# Reading a nanobody interface on a CYTH domain protein

The starting design is a nanobody modelled against the strands and an adjoining loop of a CYTH domain-containing protein from Chloroflexota.

Target sequence: MIRIRKTYTGVNPELLYAEIRDFTLKQGAVRGEDKLETYTLPDQSADFITRGTLTFNVKGEPGKESLRVHIVGSARGETKLMLDADEAHFPQEKLNAIQEDLDFIFGSYEAEG

Starting design: QVQLQESGGGLVQPGGSLRLSCAASGGTSSISLESWVRQAPGEGREWVSSIDVELDFPFYADSVKGRFTIARDNVKNTLYLLMDSLKSDDTAVYYCAKTDLGEGGRAETHWGQGTQVTVSS

Here is the predicted structure of the unmutated complex.
Amino acid sequence: MIRIRKTYTGVNPELLYAEIRDFTLKQGAVRGEDKLETYTLPDQSADFITRGTLTFNVKGEPGKESLRVHIVGSARGETKLMLDADEAHFPQEKLNAIQEDLDFIFGSYEAEG
Amino acid sequence: QVQLQESGGGLVQPGGSLRLSCAASGGTSSISLESWVRQAPGEGREWVSSIDVELDFPFYADSVKGRFTIARDNVKNTLYLLMDSLKSDDTAVYYCAKTDLGEGGRAETHWGQGTQVTVSS
Repeated sequence: MIRIRKTYTGVNPELLYAEIRDFTLKQGAVRGEDKLETYTLPDQSADFITRGTLTFNVKGEPGKESLRVHIVGSARGETKLMLDADEAHFPQEKLNAIQEDLDFIFGSYEAEG
Repeated sequence: QVQLQESGGGLVQPGGSLRLSCAASGGTSSISLESWVRQAPGEGREWVSSIDVELDFPFYADSVKGRFTIARDNVKNTLYLLMDSLKSDDTAVYYCAKTDLGEGGRAETHWGQGTQVTVSS
């Protein structure tokens, strides 16, 4: 299993979610679970943390996951990304292509994470 | 039901360090946000830090970024706040909170009783 973590500053988590889904589908990935949730911060602020989950399945095998994506963050602060790829079913070259697309669109917002 | 107990507060000089602990008992939700929130005398509650427990993703208020570290010990089911470079403005009661996503409804937040931190020369 390959795990990739990235941190962005000032990136809308819903936008990152939509873009990485499109980048991944462009590589021929089979769509699995698709979920967005919002945590309200536990104070009087109107601030939110958005949590997104995307999964992609092995072709012809529903429920057998080849890639899992987690996104957590806010547009006002940091947005964190985690990619978990099954090397046996998700080729490294496709994972590299997705990362190249991410760097092209969001690379200038990447922070040390 | 979830019960939360803070400890580790005290009196410290400016520039000093403290570690706050929040021991949790009850529920075992894997999808939760665990947080530290503080309240200074005469002020409203101020969010300090949160961690997405499943993903181990920490988040910090700008006022504490670089000075405070949120961490979790999954074996002890305990949340920590490591506070360094403390300032007088950090004087407050510090509460831990656990926000669970409830199925089909609003997230439910459980609060501890608080621990006093006083930064004074």

The structures and binding changes described here are calculated, not measured. Numbering runs sequentially along each chain, not by an antibody scheme, and residues belong to the binder unless marked as the target's.

Of the three binding loops, CDR2 is the most engaged. Its Asp52 and Glu54 form salt bridges with target Arg51, while Leu55, Phe57 and Phe59 cover a patch that includes target His70, Val72, Lys80 and Met82. Leu33 in CDR1 and Leu101 in CDR3 meet target Tyr39, and framework residues cradle the target loop around Pro42.

## CDR3 and the CDR2 patch

What does Glu108Phe, in CDR3, do?

Prediction: The variant ranks better and becomes the running best. Glu108 has no stable partner, whereas Phe108 rests against target Leu41 and Ile49, hydrophobic side chains that plausibly suit a ring better than a charge. The pose also shifts, bringing framework Trp47 onto target Ile49 and Ser74.

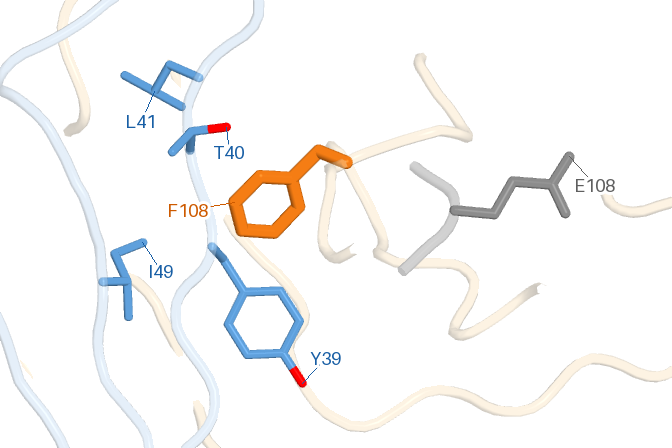
Glu108Phe near target Tyr39, Thr40, Leu41 and Ile49, with the old binder overlaid on the new pose, the old side chain gray, the new one orange and the target's residues blue. Only one of the repeated predictions is pictured each time, with dashes for its possible hydrogen bonds; the discussion ignores those that don't recur across predictions.

How does Phe57Tyr, which adds a hydroxyl in CDR2, fare?

Prediction: It ranks far worse. Phe57 lies on target Val72 and Met82, but Tyr57 leaves both for target Lys80. The likely difficulty is fitting a polar group onto a nonpolar patch.

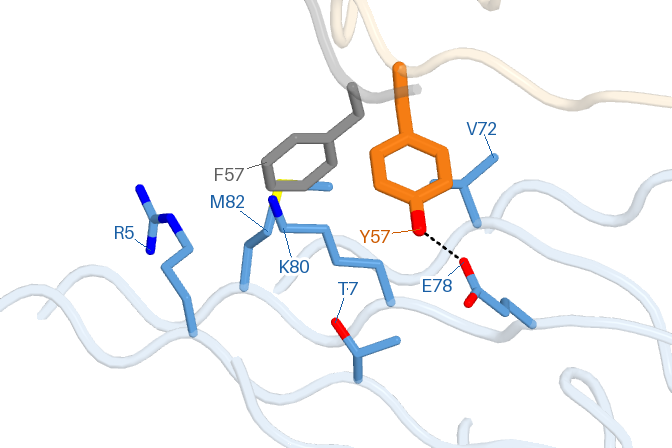
Phe57Tyr with target Val72, Lys80 and Met82.

What about Asp52Phe + Glu54Ala + Leu55Tyr + Thr109Glu, mostly in CDR2?

Prediction: The calculation strongly disfavors the set. The binder can no longer be placed reliably, so its new contacts are unknown. Removing both acids that pair with target Arg51 is a reasonable suspect, though no mutation is isolated.

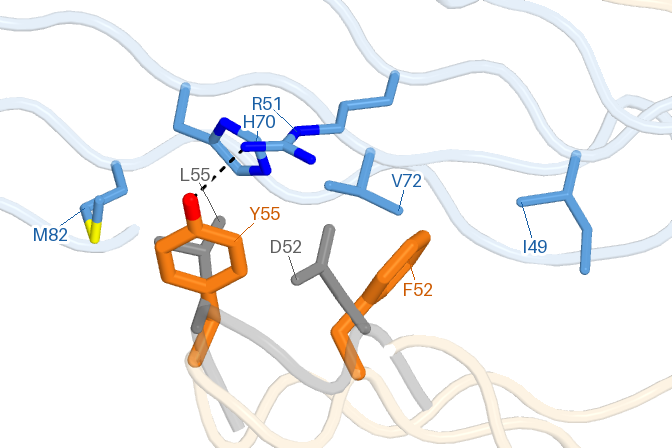
Leu55Tyr and Asp52Phe with target Ile49, Arg51, His70 and Met82.

Where does Arg106Ser + Phe108Glu, in CDR3, land?

Prediction: It ranks far worse than the running best. Arg106 only grazes target residues 38 to 40, and serine finds no partner. Restoring Glu108 gives up the packing on target Leu41 and Ile49, and the pose moves. This fits a useful role for Phe108, although the arginine may matter too.

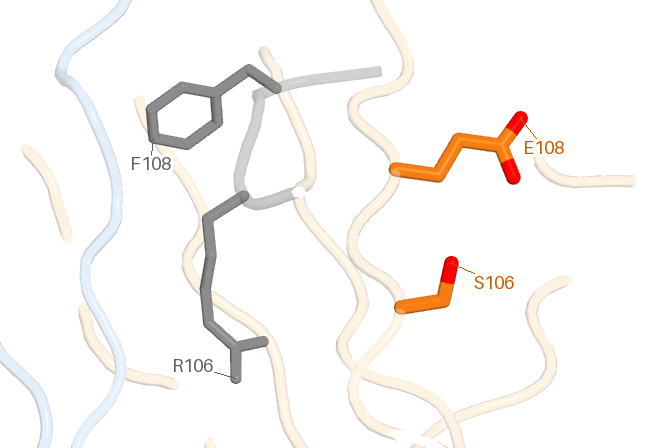
Arg106Ser and Phe108Glu, with the old binder overlaid on the new pose and no target residue near enough to draw.

How does Leu55Tyr + Phe108Arg, spanning CDR2 and CDR3, compare?

Prediction: This pair is heavily disfavored. Tyr55 keeps leucine's contact with target His70 and adds target Met82, but Arg108 holds nothing steadily. A positive charge seems no better suited than a negative one to the hydrophobic spot that Phe108 covers.

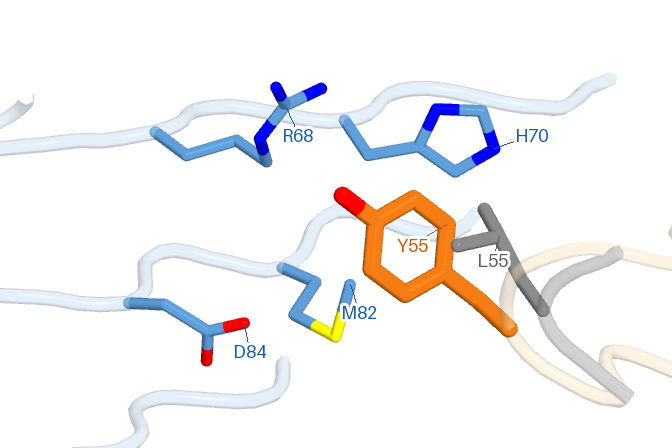
Leu55Tyr beside target Arg68, His70, Met82 and Asp84.

What follows from Leu101Tyr + Ala107Glu in CDR3?

Prediction: The variant ranks far worse. Both original residues brush target Tyr39, with Ala107 also skimming target Thr40, and neither replacement makes a lasting contact. Such small losses do not explain so large a drop.

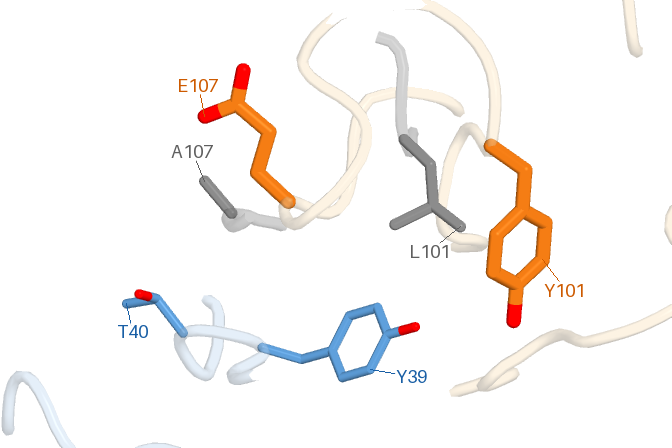
Leu101Tyr and Ala107Glu near target Tyr39 and Thr40.

## In and around CDR2

What happens with Leu55Thr alone?

Prediction: It ranks worse. The smaller, more polar threonine still meets target His70 and also reaches target Met82. Elsewhere, Trp47 leaves target Ile49 and Ser74, and Tyr60 loses a backbone hydrogen bond with target Glu78, so the cost may lie away from the mutation.

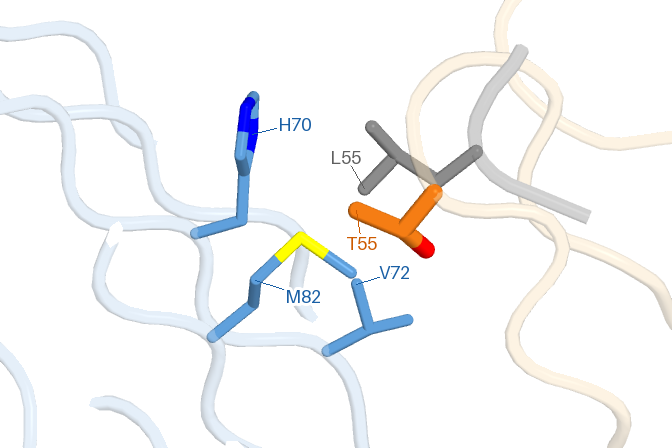
Leu55Thr with target His70, Val72 and Met82.

And the neighboring mutation, Asp56Gly?

Prediction: The calculation disfavors it sharply. Asp56 has no persistent target contact, yet with glycine the binder's placement becomes uncertain. Contacts cannot explain this; glycine's flexibility may loosen the loop that presents Phe57.

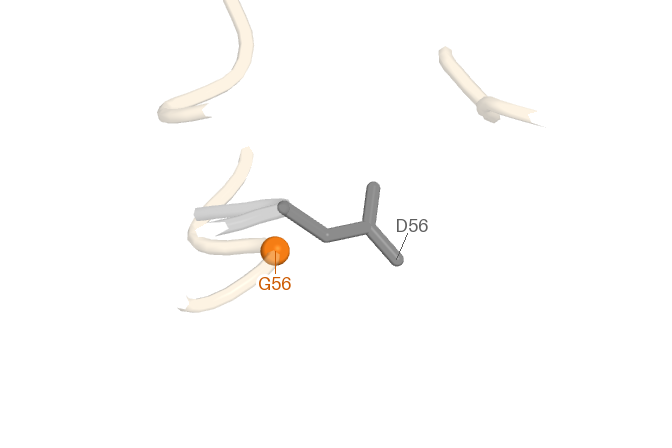
Asp56Gly, with no target residue close enough to show.

How does Ser32Tyr + Ser35Ile + Leu55Tyr + Ala107Met, across all three loops, rank?

Prediction: It ranks worse. Tyr32 stays against target Arg51 but lacks serine's hydrogen bond to target Tyr39, which Met107 only brushes. Ile35 gains target Pro42 and Tyr55 gains target Met82, while Trp47 and Phe59 both leave target Ile49. The added bulk appears not to repay these losses.

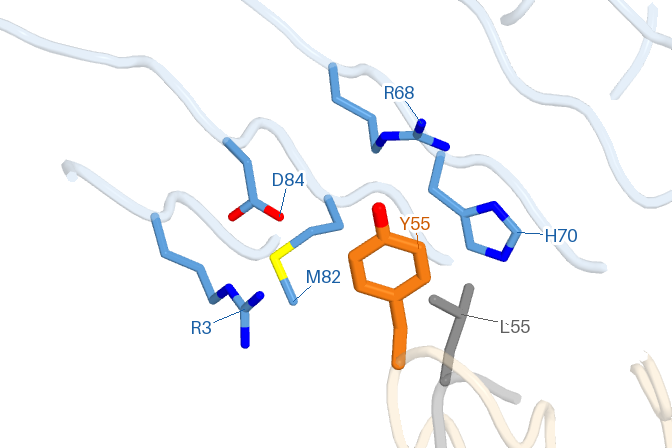
Leu55Tyr among target Arg3, Arg68, His70, Met82 and Asp84.

What comes of Asp52Gly + Leu55Phe?

Prediction: The pair ranks far worse, and no dependable pose emerges. Glycine cannot replace Asp52's salt bridge to target Arg51, and phenylalanine enlarges the residue that meets target His70. Both variants lacking Asp52 have uncertain poses, which suggests the acid matters, but both also put a ring at 55.

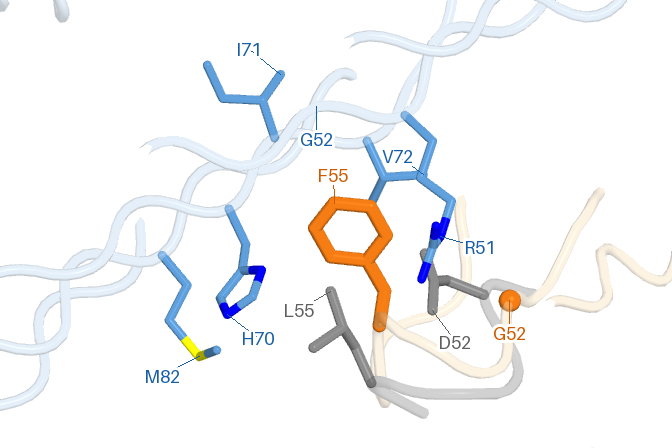
Leu55Phe and Asp52Gly overlaid on the earlier design's pose, with target Arg51, His70, Val72 and Met82.

What is the effect of Leu55Thr + Pro58Ile + Thr99Leu + Ala107Glu, in CDR2 and CDR3?

Prediction: The calculation favors it, and all four mutations join Phe108 in the running best. Thr55 keeps target His70, adding target Met82 and a backbone hydrogen bond to target Arg5. Ile58 preserves the backbone bond to target Lys80, Leu99 takes threonine's place on target Tyr39, and Glu107 merely skims target Thr40.

The pose shifts, and framework Arg45 pairs backbone to backbone with target Gln44. Since Leu55Thr alone is disfavored, the gain presumably depends on its companions.

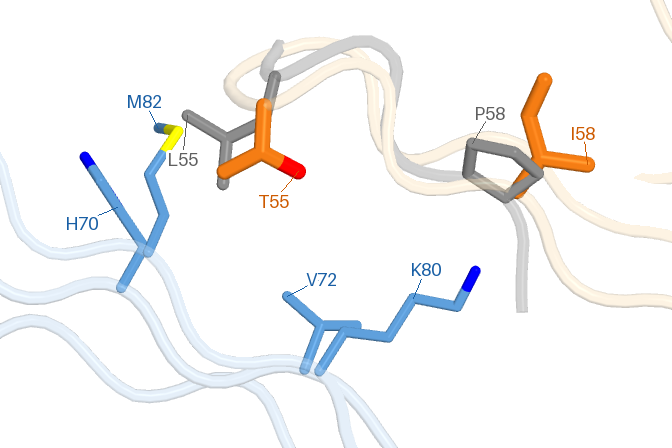
Leu55Thr and Pro58Ile with target His70, Val72, Lys80 and Met82.

## The loops around target Tyr39 and Arg51

Where does Ser32Gly + Leu99Glu + Leu101Phe + Phe108Ser, in CDR1 and CDR3, stand?

Prediction: It ranks far worse. Glu99 only grazes target Tyr39, where leucine packs, and Ser108 gives up target Leu41 and Pro42, the ring's partners in this pose. Gly32 loses a faint touch on target Arg51, while Phe101 keeps target Tyr39 and adds target Glu37. Making two hydrophobic contact residues polar is the likeliest cost.

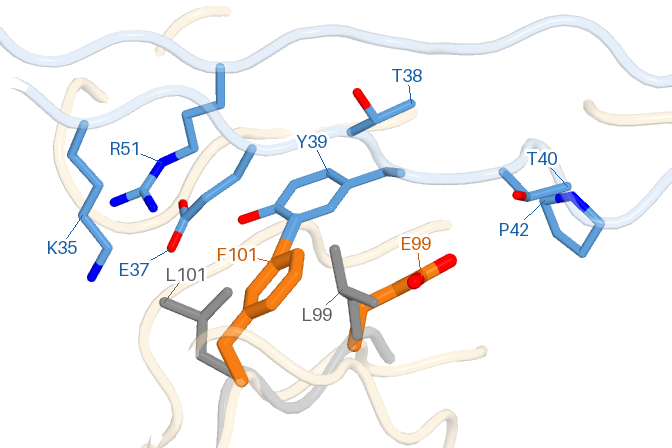
Leu101Phe and Leu99Glu near target Glu37, Tyr39, Thr40 and Pro42.

What does the calculation make of Ser32Pro + Thr55Arg + Phe57Arg + Leu99Asp?

Prediction: The set is strongly disfavored, with no trustworthy placement. Charges replace the residues lying on target His70, Val72, Met82 and Tyr39, and proline constrains CDR1. Burying charge is generally costly, but any of these mutations could contribute.

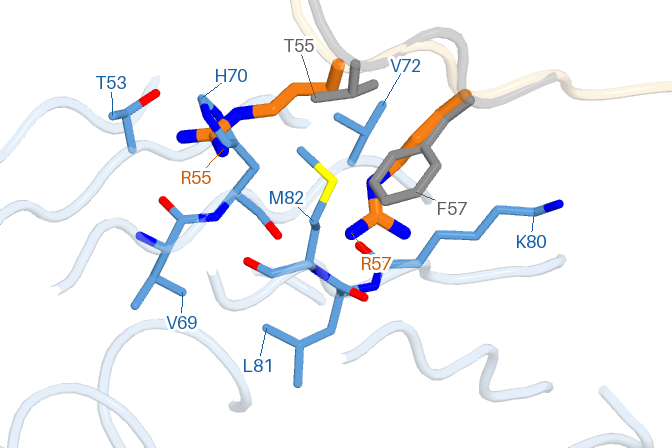
Phe57Arg and Thr55Arg overlaid on the earlier design's pose, with target His70, Val72, Lys80 and Met82.

How about Glu54Leu + Ile58Met + Leu99Phe + Phe108Val?

Prediction: It ranks about level, so the running best stays. Leu54 trades the salt bridge with target Arg51 for packing against it, and Met58 keeps the backbone bond to target Lys80. Val108 makes no stable contact, but Phe99 covers target Pro42 as well as Tyr39. Gains may offset losses here; in this combination, neither Glu54 nor Phe108 is indispensable.

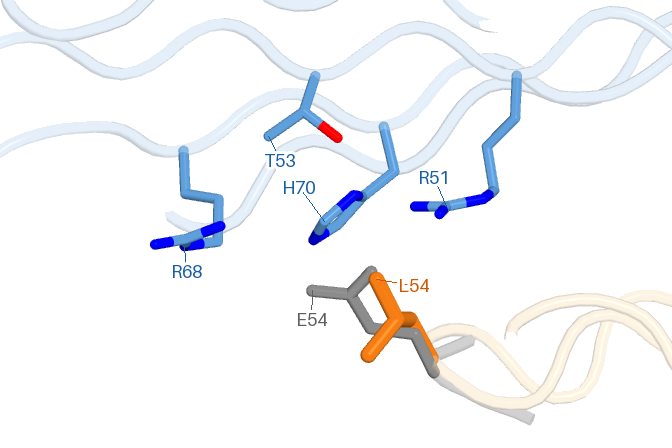
Glu54Leu with target Arg51, Thr53, Arg68 and His70.

What results from Ile31Asn + Leu101Tyr, in CDR1 and CDR3?

Prediction: The pair ranks better and is carried forward. Ile31 has no regular partner, whereas the amide of Asn31 hydrogen-bonds to target Arg51. Tyr101 keeps target Tyr39 and extends to that same arginine, and Gly102 gains a backbone hydrogen bond to target Tyr39. Either mutation may help. Leu101Tyr also appears in an earlier, disfavored pair, so its value probably depends on its surroundings.

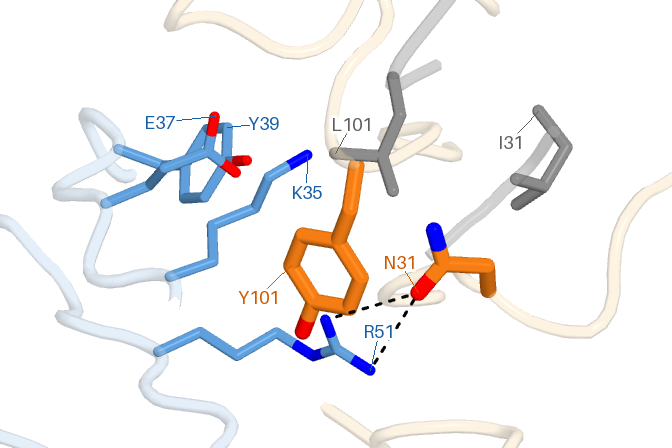
Leu101Tyr and Ile31Asn with target Lys35, Glu37, Tyr39 and Arg51.

How does the aromatic set Phe57Trp + Gly102Phe + Arg106Tyr + Phe108Tyr fare?

Prediction: It ranks far worse, and the pose is unresolved. In the running best, Phe57 and Phe108 occupy hydrophobic patches, while Gly102 and Arg106 make backbone hydrogen bonds to target Tyr39 and Thr40, respectively. New or larger rings may crowd these close approaches.

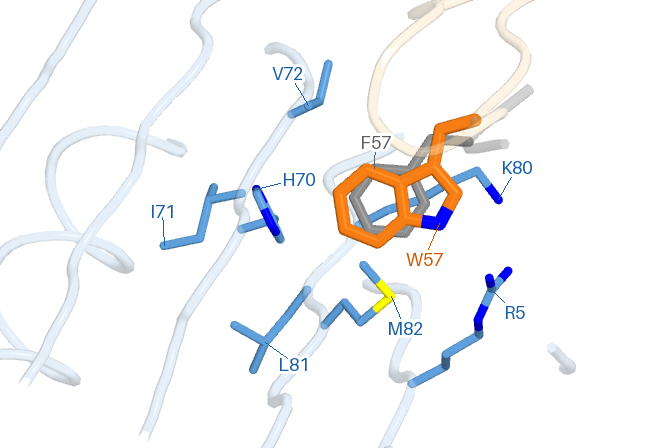
Phe57Trp amid target His70, Val72, Lys80, Leu81 and Met82.

What if Leu99Thr restores the starting residue at this CDR3 position?

Prediction: The reversal is disfavored. Threonine does not hold target Tyr39 here, the backbone bonds from Gly102 and Arg106 disappear, and Phe108 leaves target Leu41. This single mutation supports leucine at 99, perhaps because its larger nonpolar surface helps seat the loop.

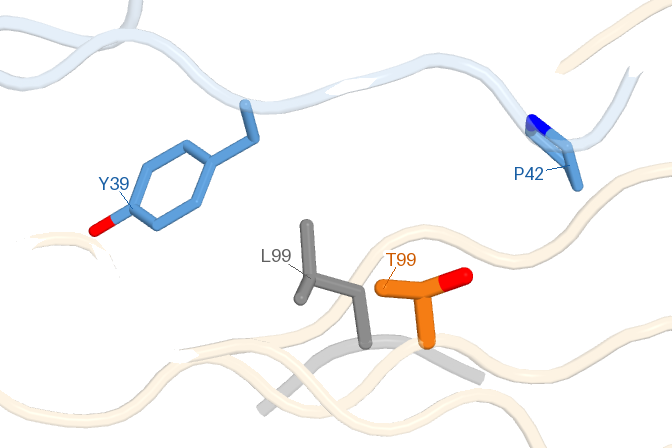
Leu99Thr beside target Tyr39 and Pro42.

## The whole interface

The overall best carries Ile31Asn + Leu55Thr + Pro58Ile + Thr99Leu + Leu101Tyr + Ala107Glu + Glu108Phe. It ranks far better than the start, and its interface is predicted with confidence.

Final design: QVQLQESGGGLVQPGGSLRLSCAASGGTSSNSLESWVRQAPGEGREWVSSIDVETDFIFYADSVKGRFTIARDNVKNTLYLLMDSLKSDDTAVYYCAKLDYGEGGREFTHWGQGTQVTVSS

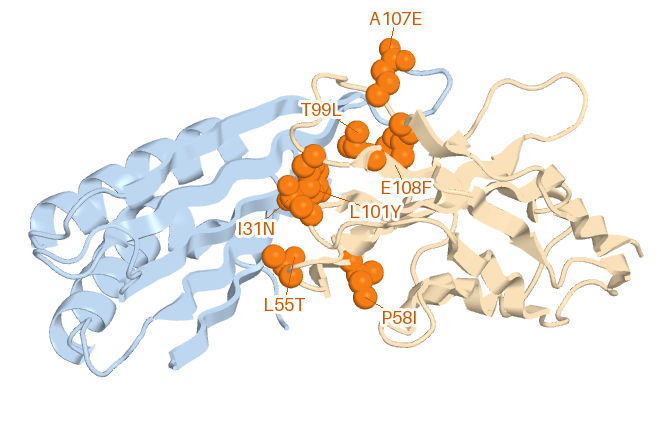
The final complex, with the target pale blue, the binder pale orange and side chains that differ from the start as orange spheres.

On this target, the predictions favor hydrophobic side chains at three sites: phenylalanine at 57 on target Val72 and Met82, leucine at 99 on target Tyr39, and phenylalanine at 108 by target Leu41. Single mutations support each, although phenylalanine at 99 with valine at 108 is tolerated in one combination.

Around target Arg51, they favor the acids Asp52 and Glu54, with Glu54 apparently more replaceable, together with the Asn31 and Tyr101 pair. Phe59 on the target's strands and framework Val37, Trp47 and Trp111 on its Pro42 loop complete the main packing, though no variant tests them.

The calculations argue against tyrosine at 57 and glycine at 56. Less directly, because the evidence comes mostly from combined mutations, they discourage removing Asp52, putting a ring at 55, or placing a charge at 57, 99 or 108.